# An antibody Fv against a Weeksellaceae carrier domain-containing protein

An aspartate flanked by two glutamates marks the end of a helix in the target, a carrier domain-containing protein from Weeksellaceae. Beside this acidic cluster lies a hydrophobic strip.

Target: MSVNEFIKNFQSQLENTDTAIEPETAYSKESYWDSLTAMVIKVMIEDEYGVDIEPEQITAFKDINELYSFIVEKKQ

Starting design: VH: QVQLVQSGAEVKKPGSSVKVSCKASGYTFTDYAISWVRQAPGQGLEWIGGIKIYSDRINYNAKFQGRVTITVDKSTTTAYMELSSLRSEDTAVYFCARLIHYRYRRGMDVWGQGTTVTVSS VL: DIQMTQSPSSLSASVGDRVTITCKASQSTFLQTAWYQQKPGKAPKFLIYAASNLESGVPDRFSGSGSGTDFTLTISSLQPEDFATYFCQQYRYGKFTFGQGTKLEIK

Predicted structure:
């Protein structure tokens, strides 16, 4: 389980799958971020990592690193 | 064209093993998962397990855990499912299917033709 | 595991009829529910994803609805080619469970 794999999974859920995503990306401030995208990312996290997380929590994280660290911690 | 082609029918004795192949073509093999589903005569569909090819992550149905092994050969774009310690109730058609996972769109969108496995003494 | 209970197990109908098949999940699927059509001797065909979205090439007479635990497949005007077995499926948490199927027969 790696942040690079998480980034690939995250990118695959965006309408434009070529969107640049880095560990430091503040995704919730980008033009592609909306309630639909937050929900799609929630579903990806449930399916890939088995972690329950609400769209509001996903939106509140600073960047990919913060979101990924939460997932790793919840997964144990 | 996207296609999954499975190995031919098998007749097996109880206690033996069967290994079914699923050759994928017409798409980028590592971009999708492969699932295995079986259907006993006159019965419904039962998920056996699947593999996310990119990450080599495997999920099994707990019912089959310990008897099933799913593998892939990326160089030949072929997935395999091996079921051991066969019993008569394992008699079924075994399907491989491609799992699409793009935003909301999730499901088994392309299926192999099926492989009939008959377990009899 | 999330179990899917389908009803009815079989159904007789005539061409032109409106048909409804239901599926109940043991816990919320969070719209991770699909429907498949299977004809005898054939592999299943993917019809509907995320409870209500038609797969490309699926006729408009098919529709899906529902949320939480309760899901419905509707065929608004039954055609001869629609006589088949229909399966619901859930895909939450990366594991798959099918309903037991509903056989739709000509009356």
């Amino acid at each position: 389980m790696s942040v690079n794999e998480f980034i690939k999974n995250f990118q695959s859920q965006l309408e434009n799958t070529d969107t640049a995503i880095e560990p430091e990306t503040a995704y919730s401030k980008e033009s592609y971020w909306d309630s639909l995208t937050a929900m799609v990312i929630k579903v990806m996290i449930e399916d890939e990592y088995g972690v329950d997380i609400e769209p509001e929590q996903i939106t509140a994280f600073k960047d990919i690193n913060e979101l990924y660290s939460f997932i790793v911690e919840k997964k144990q | 064209q996207v296609q999954l082609v499975q190995s031919g029918a098998e007749v097996k004795k109880p206690g033996s093993s069967v290994k079914v192949s699923c050759k994928a073509s017409g798409y980028t093999f590592t971009d999708y998962a492969i699932s295995w589903v079986r259907q006993a005569p006159g019965q419904g569909l039962e998920w056996i397990g699947g593999i996310k090819i990119y990450s080599d992550r495997i999920n099994y149905n707990a019912k089959f855990q310990g008897r099933v092994t799913i593998t892939v050969d990326k160089s030949t774009t072929t997935a395999y499912m091996e079921l051991s310690s066969l019993r008569s109730e394992d008699t079924a058609v075994y399907f491989c299917a491609r799992l699409i996972h793009y935003r909301y769109r999730r499901g088994m969108d392309v299926w192999g033709q099926g492989t009939t496995v008959t377990v009899s003494s | 595991d999330i179990q899917m209970t389908q009803s009815p197990s079989s159904l007789s109908a005539s061409v032109g009829d409106r048909v409804t098949i239901t599926c109940k999940a043991s816990q919320s699927t969070f719209l991770q529910t699909a429907w498949y059509q299977q004809k005898p001797g054939k592999a299943p065909k993917f019809l509907i994803y995320a409870a209500s979205n038609l797969e490309s090439g699926v006729p408009d007479r098919f529709s899906g609805s529902g949320s939480g635990t309760d899901f419905t497949l509707t065929i608004s005007s039954l055609q001869p080619e629609d006589f088949a077995t229909y399966f619901c499926q859930q895909y939450r948490y990366g594991k798959f469970t099918f309903g037991q199927g509903t056989k739709l027969e000509i009356k």

Every structure and outcome here reflects a computational model's picture of the interface, and none is a laboratory measurement. Numbering is sequential along each chain. Binder residues are marked VH or VL, and unmarked residues belong to the target, including the cluster (E46, D47, E48) and the strip (L36, M39, V40, V43).

## 1. VH K52R/Y104I and VL Y91T

VH K52 in CDR-H2 forms a salt bridge with E48, VH Y104 in CDR-H3 rests on L36, and VL Y91 in CDR-L3 grazes D47. The variant is predicted to bind far worse than the start. It cannot be placed reliably, so contacts cannot explain the loss.

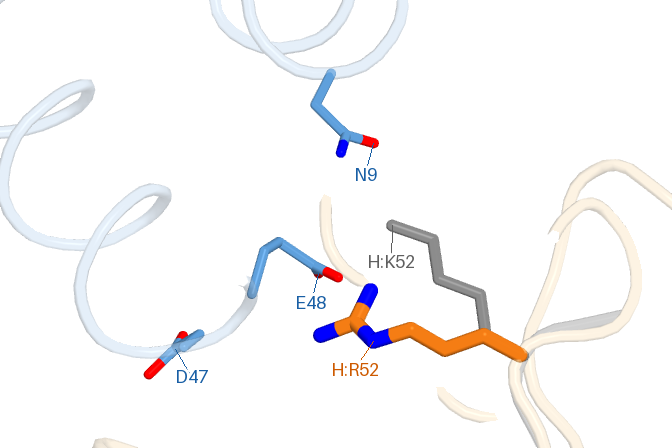
VH K52R near N9, D47 and E48, overlaid on the earlier pose, with the old side chain gray, the new one orange and target residues blue. Here and below, any dashes link polar atoms that lie close in one sampled model; only those that persist from model to model count as bonds in the text.

## 2. VH K52Y

Tyrosine replaces the lysine paired with E48. The modelled interface deteriorates. No dependable pose emerges, but removing a positive charge beside the acidic cluster is a plausible cause.

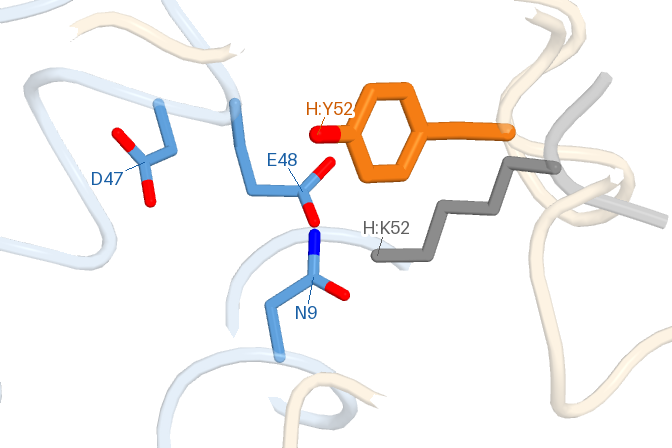
VH K52Y beside N9, D47 and E48.

## 3. VL F30Y

This mutation adds a hydroxyl to a CDR-L1 ring lying against M39, K42 and V43. Predicted binding is far better, and the variant becomes the working design. The tyrosine keeps M39 and K42, trades V43 for P55 and hydrogen-bonds to E54, while VH K52 and VH R57 gain salt bridges with D47. The new hydrogen bond may help seat the Fv more favorably.

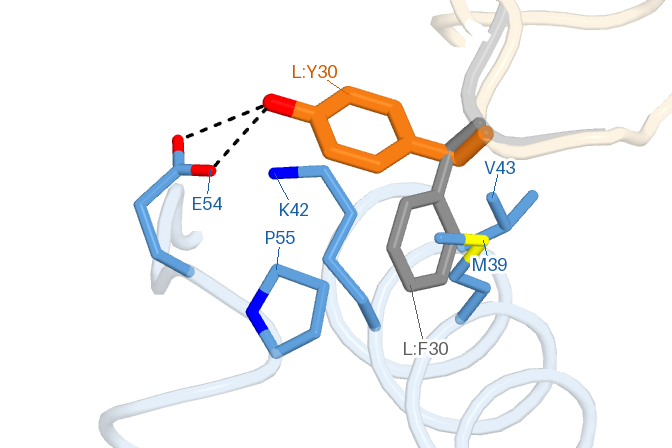
VL F30Y among M39, K42, V43, E54 and P55, with the old binder overlaid on the new pose.

## 4. VH K52R and VL Y91R

VH K52 pairs with D47 and E48, while VL Y91 touches V43 and hydrogen-bonds to D47. With arginine at both positions, the Fv is predicted to bind worse. Both arginines form salt bridges with D47, but VH R57 loses its own, suggesting competition for the carboxylate.

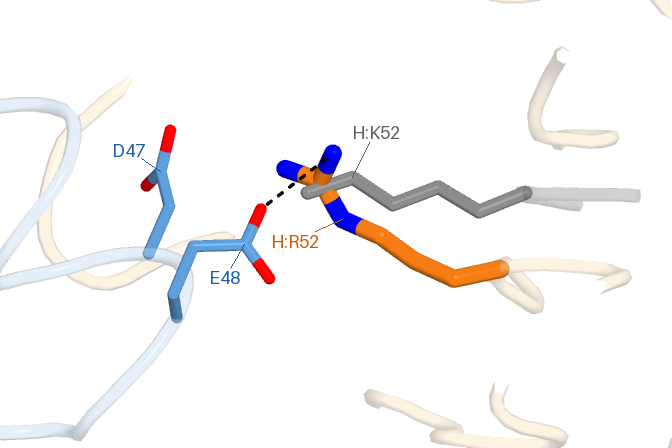
VH K52R beside D47 and E48.

## 5. VH R57Y/Y104I and VL Y93R

VH R57 in CDR-H2 pairs with D47 and E48, VH Y104 covers L36 and V40, and VL Y93 in CDR-L3 leans on E46. The modelled interface deteriorates sharply. Although VL R93 pairs with D52, VH Y57 finds no lasting partner and VH I104 only skims the strip. The lost salt bridges may matter, but no mutation is isolated.

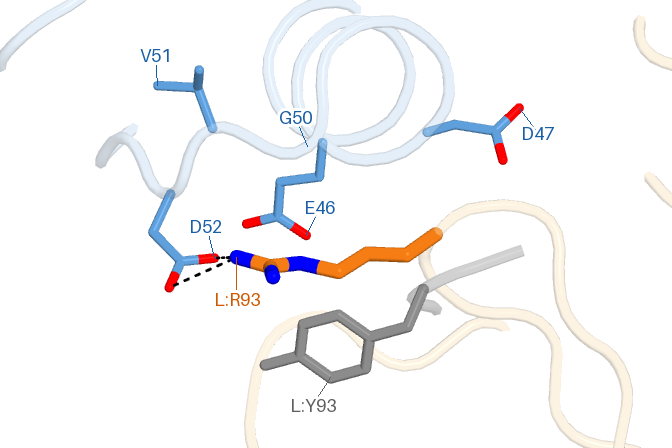
VL Y93R near E46, D47, G50, V51 and D52.

## 6. VL Y91R

The tyrosine touching V43 and D47 now changes alone. Predicted binding is worse. The arginine forms a salt bridge with D47 but leaves V43, and VH K52 and VH R57 lose their bridges to D47. In this setting, the added charge seems to displace existing interactions.

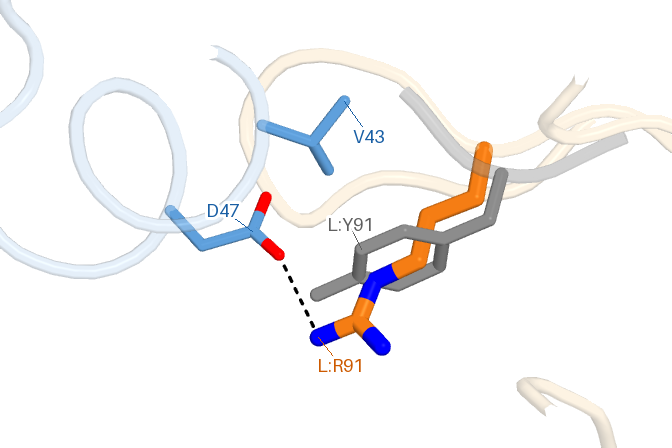
VL Y91R beside V43 and D47.

## 7. VH R103K/Y104H and VL Y30F

In CDR-H3, VH R103 contacts T17 and the S12 backbone, and VH Y104 covers L36 and V40. VL Y30 supplies the hydrogen bond to E54. This combination is predicted to bind far worse, and its pose is uncertain. Undoing trial 3 probably contributes, though the VH mutations may too.

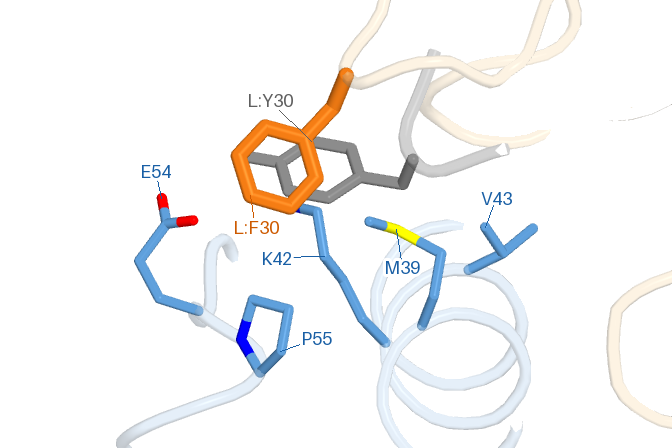
VL Y30F among M39, K42, V43, E54 and P55.

## 8. VL R92G/Y93L

VL R92 pairs with E46 while sitting near the like-charged K42, and VL Y93 rests against E46. The modelled interface deteriorates greatly. Without a trustworthy pose the reason is tentative: losing the salt bridge and the ring may outweigh any relief from repulsion.

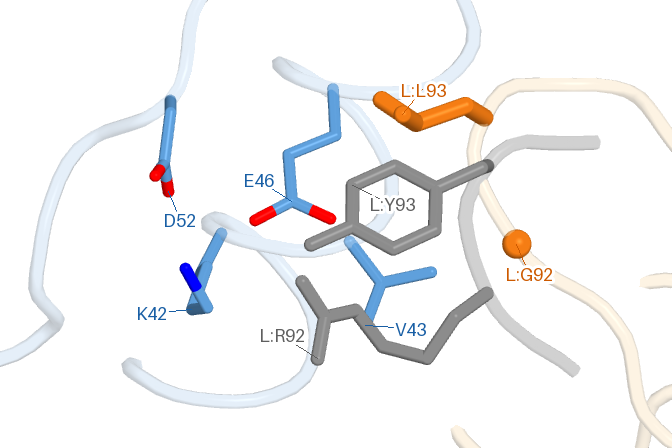
VL R92G/Y93L near K42, V43, E46 and D52.

## 9. VL Y30F/Y91A

These tyrosines hydrogen-bond to E54 and D47, respectively. Replacing both makes predicted binding far worse. VL F30 returns to V43 without the bond to E54, and VL A91 makes no consistent contact. The loss fits a useful role for the hydroxyl added in trial 3, while the alanine's share is unresolved.

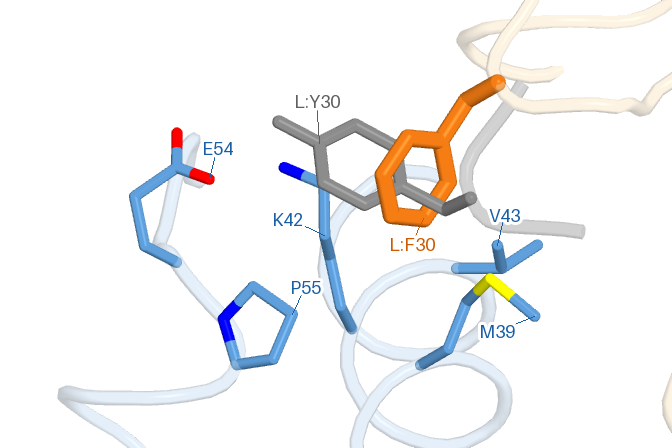
VL Y30F with M39, K42, V43, E54 and P55.

## 10. VH R106K

This CDR-H3 arginine hydrogen-bonds to Q13 and lies against V43. With lysine, the modelled interface deteriorates markedly. The new side chain leaves both partners for D47, while VH K52 and VH R57 lose their salt bridges there. Charge alone appears insufficient, perhaps because lysine lacks arginine's reach and flat hydrogen-bonding group.

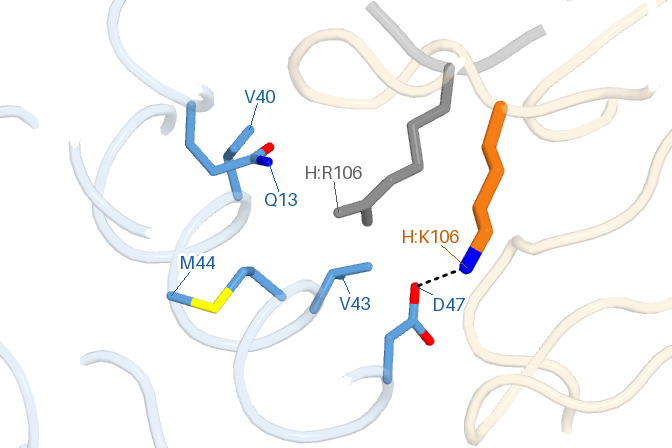
VH R106K among Q13, V40, V43, M44 and D47.

## 11. VH K52R and VL Y93F

VH K52 bridges D47 and E48, and VL Y93 meets E46 through packing and a backbone hydrogen bond. The variant is predicted to bind better, so both mutations join the working design. VH R52 keeps the salt bridges and adds packing against D47, while VL F93 extends across G50, V51 and D52. Closer packing may explain the gain, though neither mutation is tested alone.

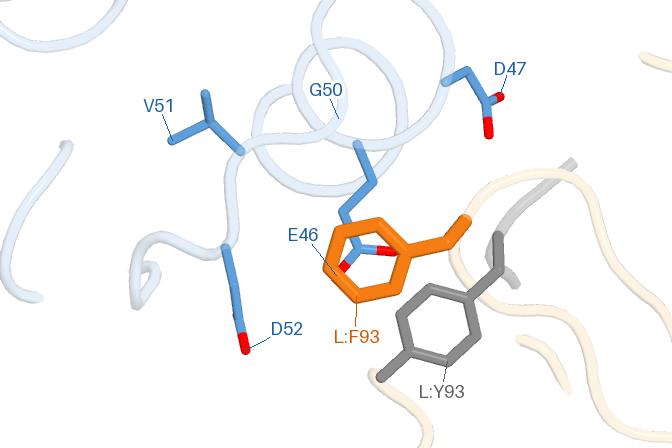
VL Y93F near E46, D47, G50, V51 and D52.

## 12. VH Y104I and VL Y30V/Y91R

VH Y104 covers L36 and V40; VL Y30 meets K42, E54 and P55; and VL Y91 touches V43 and D47. The modelled interface improves, and all three mutations are carried forward.

The pose shifts. VL R91 pairs with D47, VH I104 only brushes the strip, and VL V30 has no stable contact. Meanwhile VH Y54 reaches K8, the VH H101 backbone bonds to Q13, and VH Y102 bonds to the E15 backbone. Since VL Y91R is unfavorable alone in trial 6, its effect probably depends on the accompanying residues and pose.

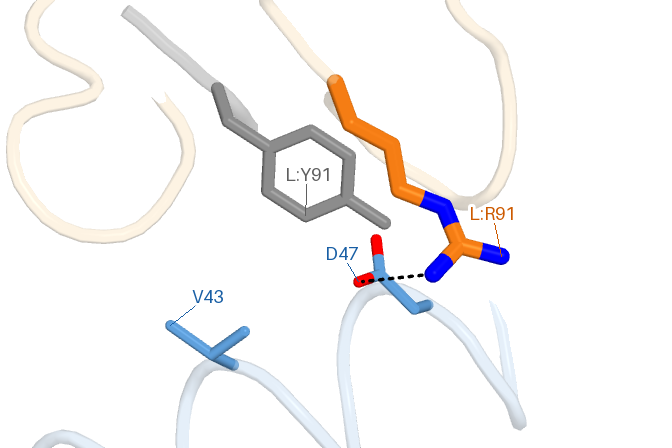
VL Y91R with V43 and D47.

## 13. VH S55N

This CDR-H2 serine scarcely reaches E5. Predicted binding is essentially unchanged, and the working design keeps serine. The asparagine does hydrogen-bond to E5, but that bond may only repay the cost of displacing water.

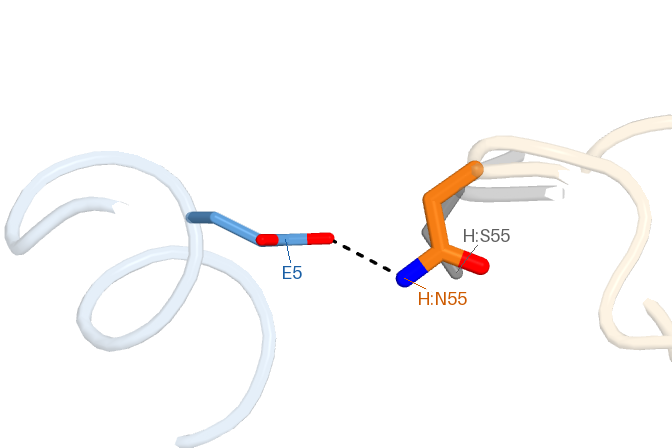
VH S55N beside E5.

## 14. VH R103Q

The arginine hydrogen-bonds to Q13 and lies across Q13, E15 and V40. The glutamine variant is predicted to bind far worse. It makes only glancing contact with S12 and Q13, and the pose shifts, costing VH Y54 its contact with K8. A larger side chain seems to brace CDR-H3 here.

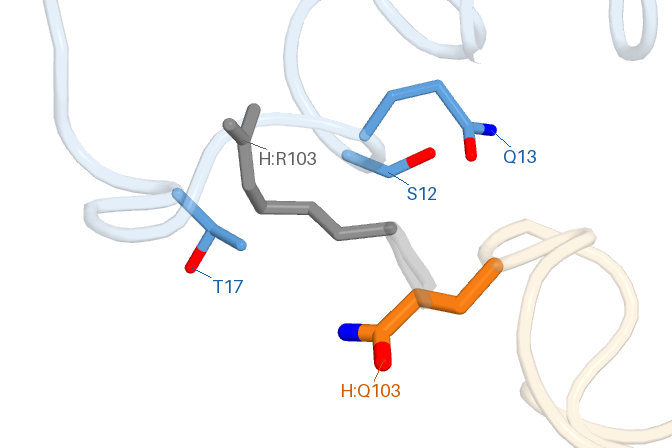
VH R103Q near S12, Q13 and T17, with the old binder overlaid on the new pose.

## 15. VH S55Y and VL L31I/Q32I

VH S55 grazes E5. In CDR-L1, VL L31 rests on M39 and V43, while VL Q32 touches V43 and hydrogen-bonds to D47. The modelled interface deteriorates. VH Y55 gains contact with E5 and N9, but both isoleucines largely disengage. The CDR-L1 losses may outweigh that gain.

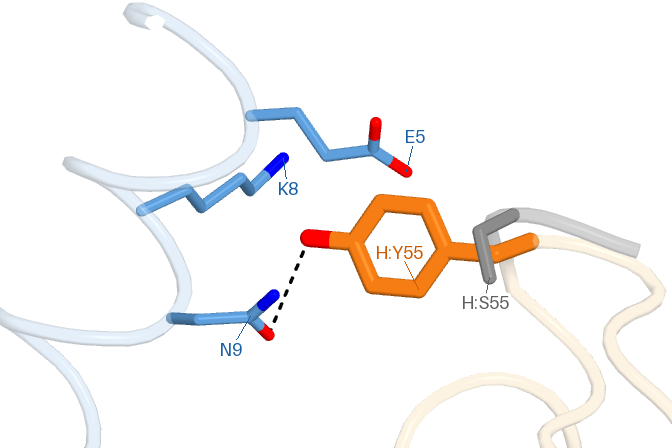
VH S55Y near E5, K8 and N9.

## 16. VH Y102R/R103Y and VL Q32G

VH Y102 contacts T17 and the E15 backbone; VH R103 spans Q13, E15 and V40; and VL Q32 meets V43 and D47. Predicted binding stays about level, leaving the working design in place. VH R102 and VL G32 lack steady partners, but VH Y103 still covers E15 and V40, and VH R52 regains a salt bridge with D47. These contacts may offset the losses.

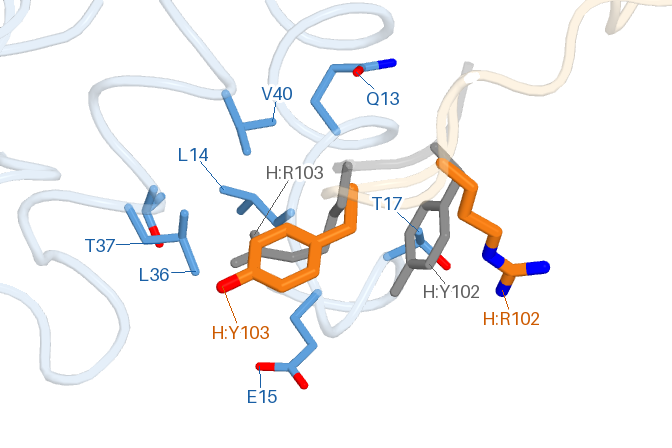
VH Y102R/R103Y among Q13, L14, E15, T17, L36, T37 and V40.

## What the predictions favor

The best design is that of trial 12, which differs from the start by VH K52R/Y104I and VL F30V/Y91R/Y93F. It is predicted to bind far better than the start, and its interface is modelled with confidence.

Final design: VH: QVQLVQSGAEVKKPGSSVKVSCKASGYTFTDYAISWVRQAPGQGLEWIGGIRIYSDRINYNAKFQGRVTITVDKSTTTAYMELSSLRSEDTAVYFCARLIHYRIRRGMDVWGQGTTVTVSS VL: DIQMTQSPSSLSASVGDRVTITCKASQSTVLQTAWYQQKPGKAPKFLIYAASNLESGVPDRFSGSGSGTDFTLTISSLQPEDFATYFCQQRRFGKFTFGQGTKLEIK

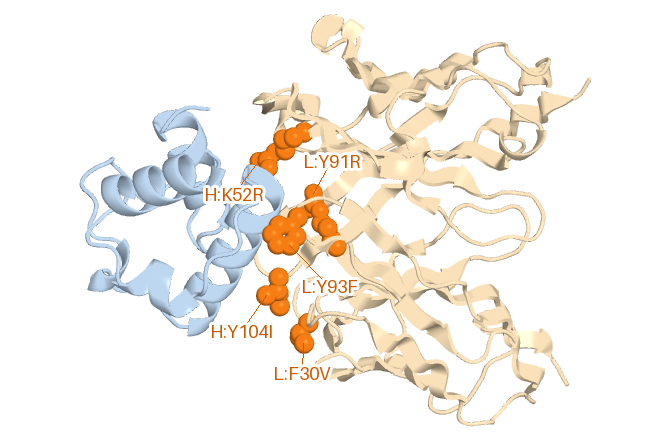
The final complex, with the target pale blue, the binder pale orange and side chains that differ from the start as orange spheres.

The predictions favor positive side chains spread across the target's acidic residues: VH R52 at E48, VH R57 at E5, VL R92 at E46, and VL R91 and VH R106 at D47. Placement appears to matter as much as charge, since another partner for D47 can displace existing ones.

Packing completes the fit. VH R106 links Q13 to V43, and VH position 103 suits a large residue reaching E15 and V40, either arginine or, with accompanying changes, tyrosine. VL L31 covers M39 and V43, while an aromatic ring at VL position 93 lies along E46, G50 and D52. At VL position 30, tyrosine is favored over phenylalanine in the earlier pose, although the shifted pose accommodates valine.

The clearest changes to avoid, according to the predictions, are tyrosine at VH position 52, glutamine at VH position 103 and lysine at VH position 106. Removing the charge at VL position 92 together with the ring at VL position 93 is also strongly disfavored.